Reading a minibinder interface on a fungal But2 domain protein

The target is a ubiquitin 3 binding protein But2 C-terminal domain-containing protein from the fungal family Didymellaceae. Its site spans several strands and the neighbouring loops, and the binder is a 70-residue minibinder.

Target sequence: MQLHMMSRLSGLPGDGAWPSAYSFPSTIDFTVTMPGQNATCHTSFANGTLPVNPAACSGDGNGVRFRMLPYTASVSRRLETSFVLQVFRVERDGGGHQSITAGEVAITANEPALPSSYLSCLLSAPLDGVRCHLRYPGSNYKLPEIVAWNPPLGGVGAIAGQARV

Starting binder: PEELTLTFRDGATLRLRKDPNSDEWIAIEIDERLLPDILKLADRRAPFAVDDGILEARKDGDRVRIRRLN

In silico complex, binder last:
């Protein structure tokens, strides 16, 4: 998982304002690894917002979508690095009925005491903003795991999935 | 007022009234067979399927609101 967003200040001398020519949207990139398929997921979104409407993933995954919802456990966190990642797949069964397999995980950054803190976010060079990646404690990445859950609306099956960078 | 009834595979119904000031529907009658699952979905702002689309449930005080995601 990687995120890229504008910092509050550009890092340029003076008032540190961002020149409009160098502004860029926030982005997220990740891969969802599931039994029998991988989905590559990417979207861009306005700074200071989250993509609350579903975005489609690509790759071997059919009908895999994701969105990011606000994670309200902390009011002091930046919105783009404090979210619930919802991942879901829409399928049709042999009767033509739609079903959803869905799961979620809370993801925060730079708070090693919190179970949700999967991200390390760093300021980089002037005009490059903030870049986030999965934490690497010891010899392995801290990988978010998403367990699918299904309420019995229409007989949807459960699928265990894992998100990785 | 615009109303919609969703019928699930077991015949259970969810009756919705359109909020004229938003893109959301208000759940006005929830079959007792659905109620535990609708509340569970609303608690997570979770998606669920109907045959013609994907909906989300969310809590709004004592009410459940439904929105189309696609």
């Amino acid at each position: 998982m990687q995120l890229h967003m504008m910092s509050r200040l550009s890092g340029l001398p003076g008032d540190g304002a961002w020149p409009s020519a160098y502004s860029f949207p926030s982005t997220i990139d990740f891969t969802v690894t599931m039994p029998g398929q991988n989905a590559t997921c990417h979207t861009s979104f306005a700074n200071g917002t989250l993509p609350v409407n579903p975005a489609a993933c690509s790759g071997d995954g059919n009908g895999v979508r994701f969105r990011m919802l606000p994670y309200t456990a902390s009011v002091s966190r930046r919105l783009e690095t404090s979210f619930v990642l919802q991942v879901f797949r829409v399928e049709r069964d042999g009767g033509g009925h739609q079903s959803i397999t869905a799961g979620e995980v809370a993801i925060t950054a730079n708070e090693p005491a919190l179970p949700s803190s999967y991200l390390s976010c760093l300021l980089s060079a002037p005009l490059d903003g903030v870049r986030c990646h999965l934490r690497y404690p010891g010899s392995n990445y801290k990988l978010p795991e998403i367990v699918a859950w299904n309420p019995p609306l229409g007989g949807v099956g459960a699928i265990a999935g894992q998100a990785r960078v | 007022p615009e109303e919609l009834t969703l019928t699930f595979r077991d015949g259970a119904t969810l009756r919705l009234r359109k909020d004229p000031n938003s893109d959301e529907w208000i759940a006005i009658e929830i079959d007792e067979r659905l109620l535990p699952d609708i509340l569970k979905l609303a608690d997570r702002r979770a998606p669920f399927a109907v045959d013609d689309g994907i909906l989300e449930a969310r809590k709004d005080g004592d009410r459940v609101r439904i929105r189309r995601l696609n």

All structures and outcomes here are computed, so every verdict on binding is a prediction drawn from a modelled interface. Each mutant is made from, and compared with, the best design so far.

Does L69F improve the binder's predicted affinity? No, it drops. The binder's loop residue Leu69 rests against target Pro54 and Arg67, and with phenylalanine there the complex cannot be modelled reliably. A rigid ring may fit this spot less well than leucine does.

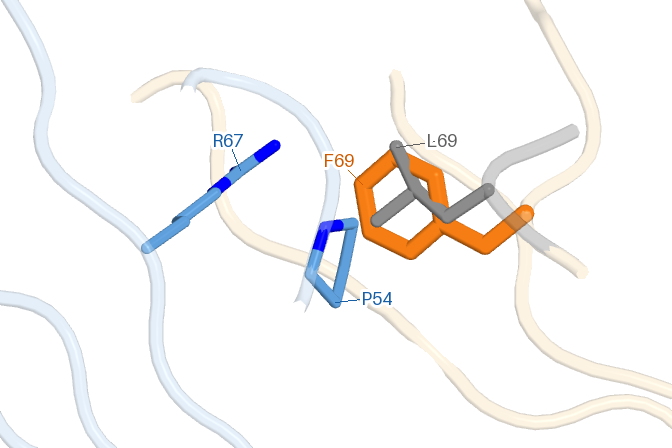
L69F beside target Pro54 and Arg67, with the old side chain gray, the new one orange and target residues blue. Here and below, any dashes link polar atoms that lie close in one sampled model; only those that persist from model to model count as bonds in the text.

Do L34F, D51E, I54V and L69S together reduce predicted affinity? Yes, it seems to fall sharply, and the binder's placement becomes uncertain. Binder Leu34 only grazes target Leu153, but Asp51 hydrogen-bonds to target Arg92, His97 and Gln98, Ile54 covers target Phe88 and Val90, and Leu69 meets target Pro54. Shrinking the last two probably costs packing, though no single replacement can be blamed.

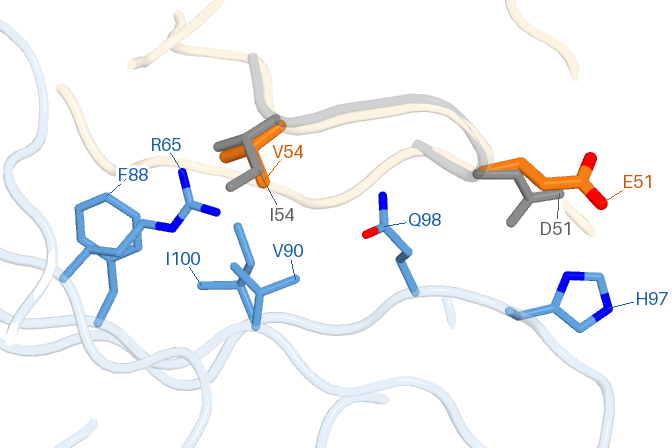
D51E and I54V, laid onto the earlier design's pose, with target Phe88, Val90, His97 and Gln98.

Is the mutant with R44P and A46Y predicted to bind better? No, it is a far poorer binder in the model, with no dependable docking. Binder Arg44, in the helix, and Ala46, in the following loop, both lie against target Trp149, and the Arg44 backbone hydrogen-bonds to target Gln86. Proline could distort the helix end, while tyrosine could crowd the space alanine occupies.

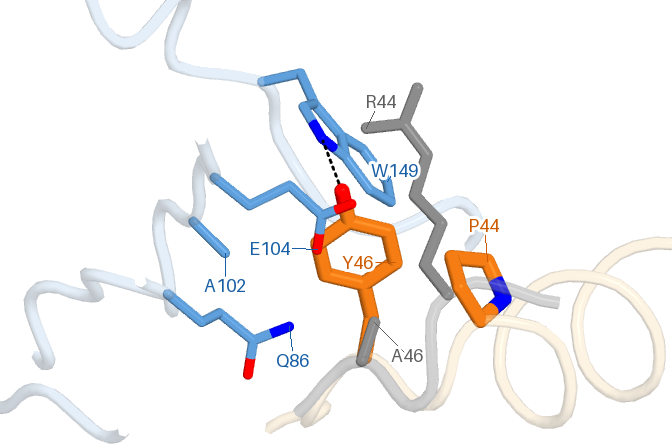
A46Y and R44P with target Gln86, Glu104 and Trp149.

Does predicted binding rise after K40Q? Yes, it rises. Lys40 in the binder's helix lies against target Trp149; glutamine keeps that contact and also reaches target Pro152. A neutral amide plausibly suits these nonpolar rings better than a charged amine. This mutant becomes the best design so far.

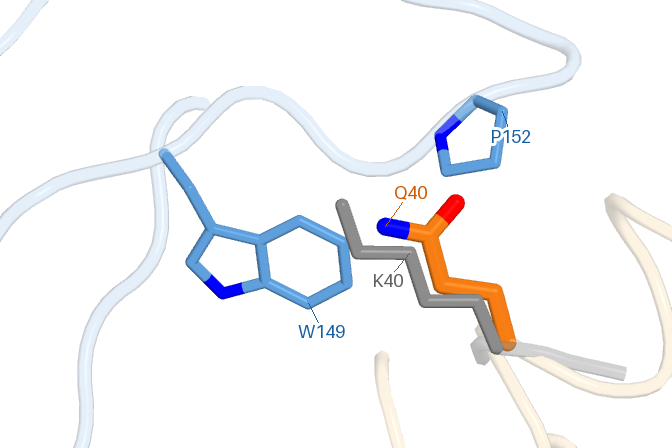
K40Q with target Trp149 and Pro152.

Does L41V hurt predicted binding? No, it is essentially unchanged. From the binder's helix, Leu41 touches target Pro151, Pro152 and Leu153. The shorter valine loses Pro151 but holds the others, which apparently suffices here. With nothing gained, leucine stays.

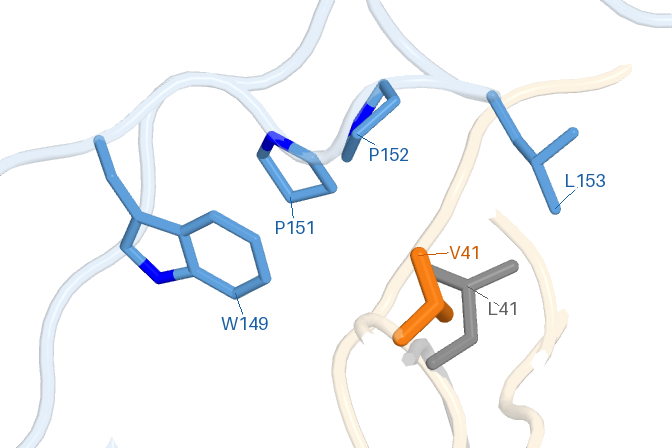
L41V with target Pro151, Pro152 and Leu153.

Do D37G and L41I improve predicted affinity? Yes, it improves. Binder Asp37 lies against target Pro152 and Leu153, whereas glycine merely brushes Leu153. Ile41 keeps target Pro151 and Pro152 but gives up Leu153. Elsewhere, binder Pro47 gains target Ala102 and Gln40 loosens from target Trp149. The helix may sit more comfortably, but the contacts do not clearly explain the gain. Both replacements are carried forward.

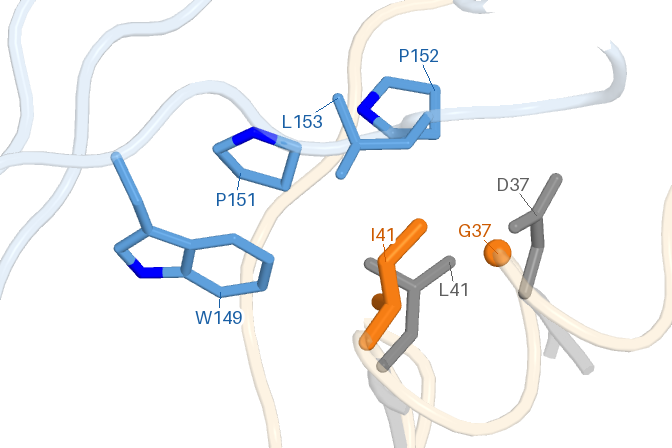
L41I and D37G with target Pro151, Pro152 and Leu153.

Does L69E reduce predicted affinity? Yes, it seems to decrease greatly, and no trustworthy complex emerges. Glutamate might be expected to pair with target Arg67, but it removes the leucine that lies against that residue and target Pro54. Nonpolar contact of the right shape appears to matter more here than opposite charge.

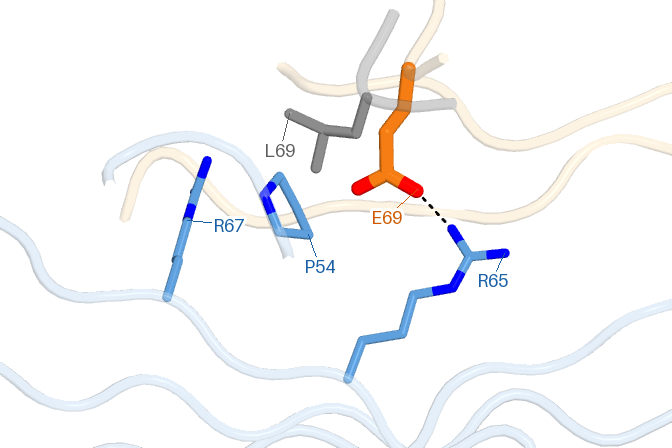
L69E with target Pro54, Arg65 and Arg67.

Is the F48I mutant predicted to be a better binder? No, it is a much poorer one. Phe48, on the binder's fourth strand, only skims target Ile100 and Pro151. Isoleucine reaches target Leu153, and binder Gln40 picks up target Pro152, so the contacts do not account for the loss. The ring may support the binder's own packing between strand and helix.

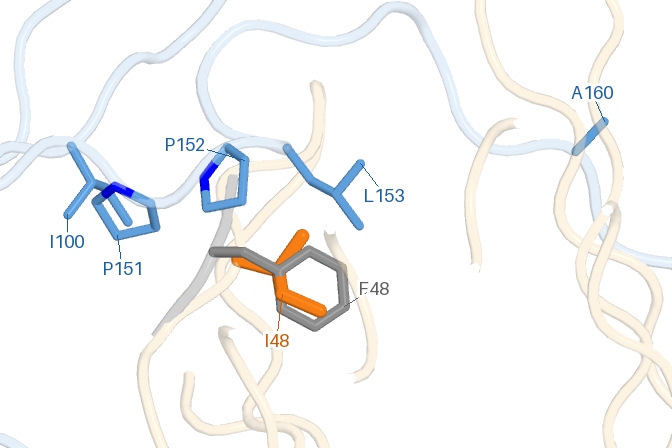
F48I with target Ile100, Pro151 and Leu153.

Does predicted binding rise after G37D, I41L, R45G and G53Q? No, it falls steeply, leaving the binding position unresolved. The first two restore helix residues that docked well enough earlier, and binder Gly53 hardly meets target Gln98. Binder Arg45, however, makes backbone hydrogen bonds to target Arg67 and Gln86 and rests on target Leu69. Glycine could loosen that loop, making R45G a plausible but unproven cause.

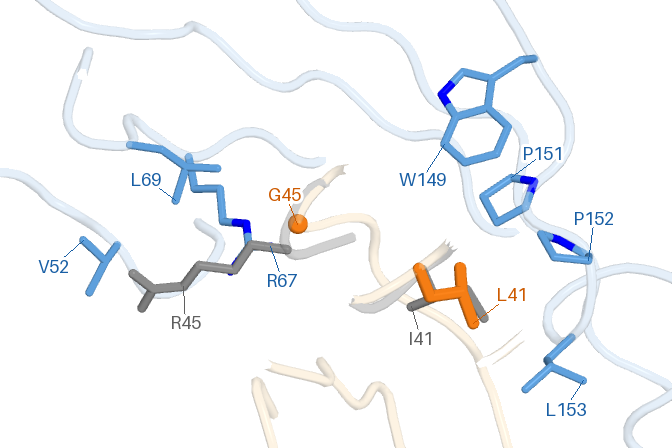
R45G and I41L with target Arg67, Leu69, Pro151 and Pro152.

Do W25Y, A46V, V50H and R68E hurt predicted binding? Yes, badly, and the model finds no convincing arrangement. Binder Trp25 and Arg68 have no lasting target contact, while Ala46 sits against target Trp149 and the Val50 backbone bonds to target Gln98. Branched valine may be too bulky at position 46, although any of these replacements could contribute.

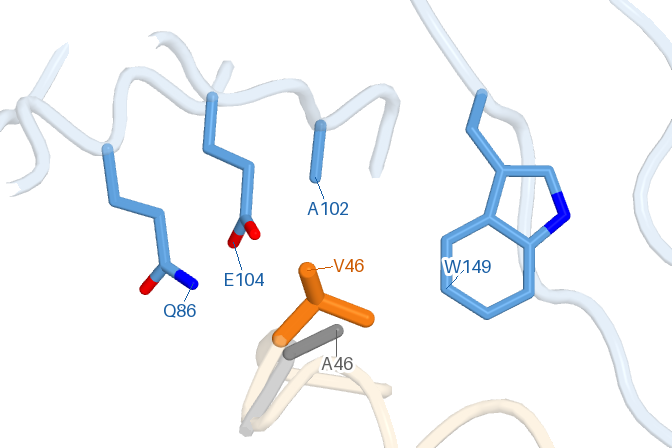
A46V with target Gln86, Ala102 and Trp149.

Does I41V improve predicted affinity? No, it drops. Like isoleucine, valine in this binder helix position touches target Pro151 and Pro152, and it even adds Leu153, so the contacts alone give no explanation. Since valine earlier matched leucine, isoleucine's particular shape may fit best, at least with Gly37 nearby.

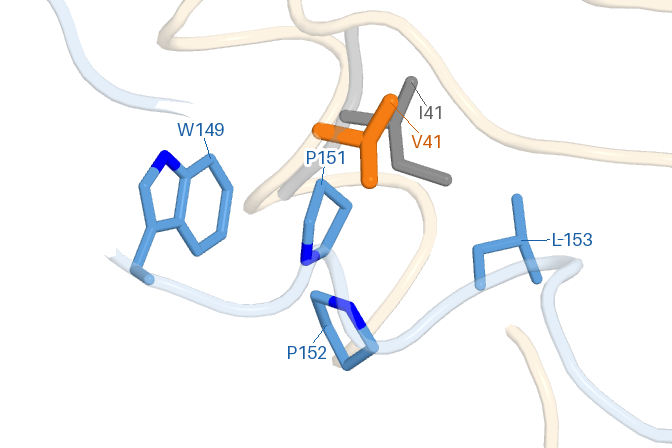
I41V with target Pro151, Pro152 and Leu153.

Do R45T and V50D reduce predicted affinity? Yes, it seems to fall a long way, and the docking becomes unreliable. Threonine removes a positive charge near target Arg67, but also the long binder side chain lying on target Leu69. Aspartate, a poor strand former, may unsettle the binder backbone where Val50 bonds to target Gln98. Either could be responsible.

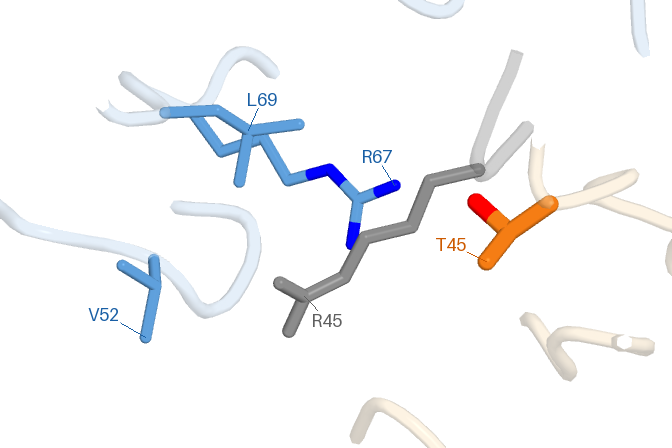
R45T with target Val52, Arg67 and Leu69.

Is the mutant with T7R, W25Y, Q40F and V50Y predicted to bind better? No, it is a poorer binder in the model. Binder positions 7 and 25 make no persistent target contact before or after. Phe40 lies on target Trp149 and Pro152, where glutamine only brushes Trp149. Tyr50 loses the backbone bond to target Gln98, and binder Asp52 forms one instead. That rearrangement, or changes within the binder, may outweigh the added aromatic contact.

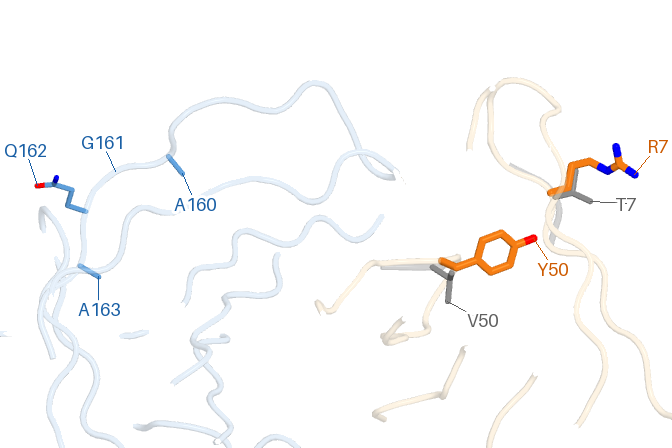
V50Y and T7R with target Ala160, Gly161, Gln162 and Ala163.

Does predicted binding rise after L4R, W25F, D51A and E56Q? No, it falls heavily, with no secure placement on the target. Binder Leu4 and Trp25 have no regular part in the interface, and Asp51 now only grazes target Arg92, His97 and Gln98. Binder Glu56 forms a salt bridge with target Arg67, which neutral glutamine cannot retain. That is the most evident loss, though damage to the binder's fold is also possible.

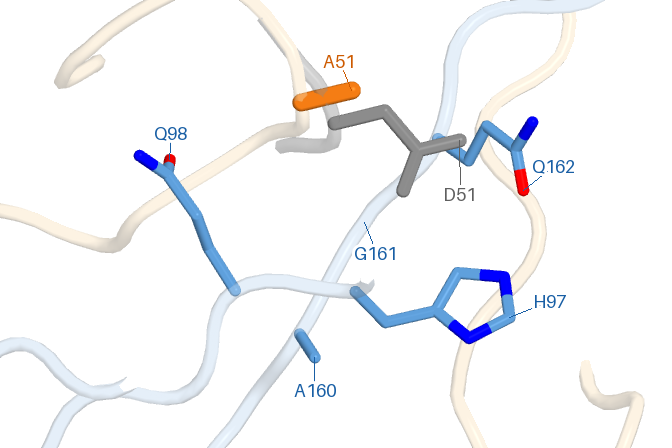
D51A with target His97 and Gln98.

Do L55T and L69W hurt predicted binding? Yes, severely, and the modelled complex is doubtful. Binder Leu55 makes no consistent target contact, so threonine may weaken the binder's own packing. Tryptophan puts a large ring where Leu69 meets target Pro54 and Arg67, and a poor fit would agree with the phenylalanine result.

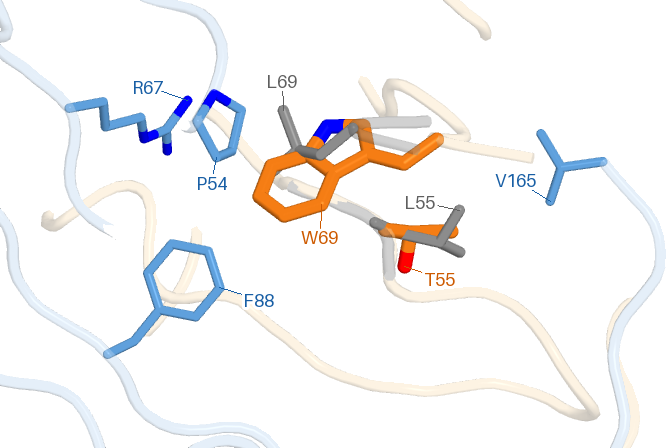
L69W and L55T, laid onto the earlier design's pose, with target Pro54, Arg67 and Phe88.

Do L4Y, R44N, A49I and L55M improve predicted affinity? No, it drops greatly, and the binder finds no clear seat. Binder Leu4 and Leu55 lack stable target contacts. Arg44 here forms a salt bridge with target Glu104 and lies along Trp149, and short, neutral asparagine is unlikely to do either. Isoleucine may also crowd target Gln98 and Ile100, against which binder Ala49 fits.

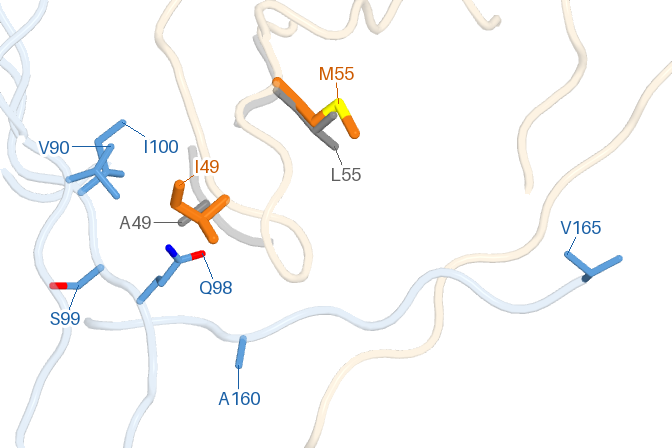
A49I and L55M with target Val90, Gln98 and Ile100.

Do P47F and R68I reduce predicted affinity? Yes, it seems to decrease steeply, without a credible docked structure. Binder Pro47 nestles among target Phe88, Ile100 and Ala102, whereas Arg68 has no sustained target contact. Phenylalanine probably overfills this hollow and removes proline's backbone restraint, though its effect is not tested alone.

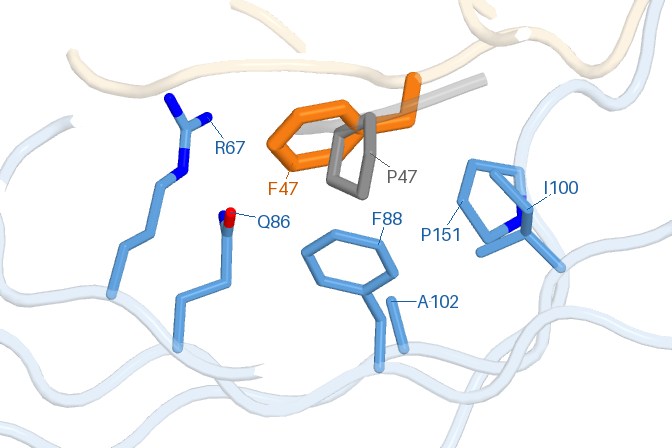
P47F, laid onto the earlier design's pose, with target Phe88, Ile100 and Ala102.

Is the mutant with L4K and G37D predicted to bind better? No, it is on par with the best design so far, which is retained. Binder position 4 stays out of the interface. Asp37 regains target Pro152 and Leu153, and binder Gln40 returns to target Trp149. Unless the two replacements offset each other, this suggests that the earlier gain owed more to Ile41 than to Gly37.

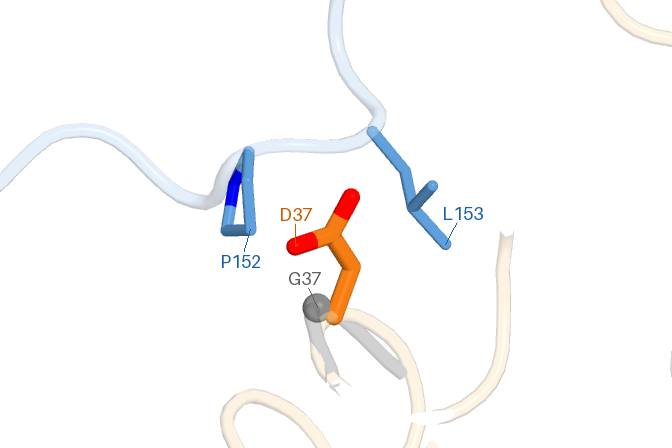
G37D with target Pro152 and Leu153.

Does predicted binding rise after L4K, F8Y, I38L and G53Q? Yes, it rises, and the binder shifts on the target. Binder Phe8 only skims target Ile159, but Tyr8 lies on target Leu153 and Gly154, and Leu38 reaches Leu153 where isoleucine had no firm contact. Lys4 remains uninvolved, and position 53 still just brushes target Gln98. Binder Gln40 settles on target Trp149 and hydrogen-bonds to the target Gly157 backbone. Binder Arg9 trades a hydrogen bond to target His97 for a salt bridge with target Asp93, while Val50 loses its backbone bond to target Gln98. Fuller enclosure of Leu153 may help, but the credit belongs to the set, and all are kept.

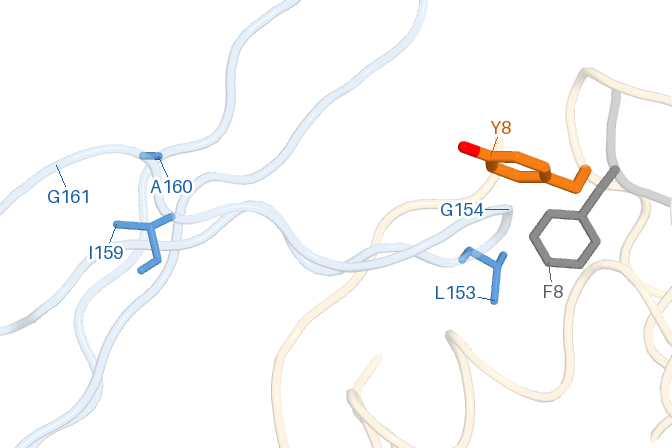
F8Y with target Leu153, Gly154 and Ile159.

That mutant is the overall best, carrying L4K, F8Y, D37G, I38L, K40Q, L41I and G53Q. It is predicted to bind far better than the starting design, with a confidently modelled interface.

Final binder: PEEKTLTYRDGATLRLRKDPNSDEWIAIEIDERLLPGLLQIADRRAPFAVDDQILEARKDGDRVRIRRLN

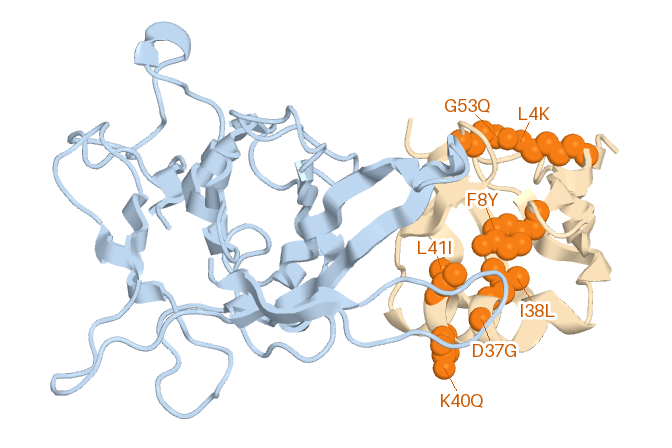
The whole final complex, with the target pale blue, the binder pale orange and side chains that differ from the start as orange spheres.

Against this target, the predictions favor nonpolar cover for the loop from Pro151 to Leu153, supplied by binder Tyr8, Leu34, Leu38, Ile41 and Phe48. Beside target Trp149, they favor neutral Gln40, the long Arg44 and small Ala46. On the target's strands, compact binder Pro47 and Ala49 fit against Ile100 and its neighbours, Ile54 covers Val90, and a medium aliphatic Leu69 suits Pro54 and Arg67. The favored design also pairs binder Arg9, Arg44 and Glu56 with target Asp93, Glu104 and Arg67, respectively, and keeps the backbone hydrogen bonds of binder Arg45.

The clearest things to avoid, each predicted to weaken binding on its own, are phenylalanine or glutamate at binder position 69, isoleucine at 48, and valine in place of Ile41. Combined replacements argue more tentatively against bulk at 46, 47 and 49, against shortening Arg44 or Arg45, and against neutralizing Glu56. Added contacts alone do not guarantee a better prediction; the shape of each side chain appears to matter more.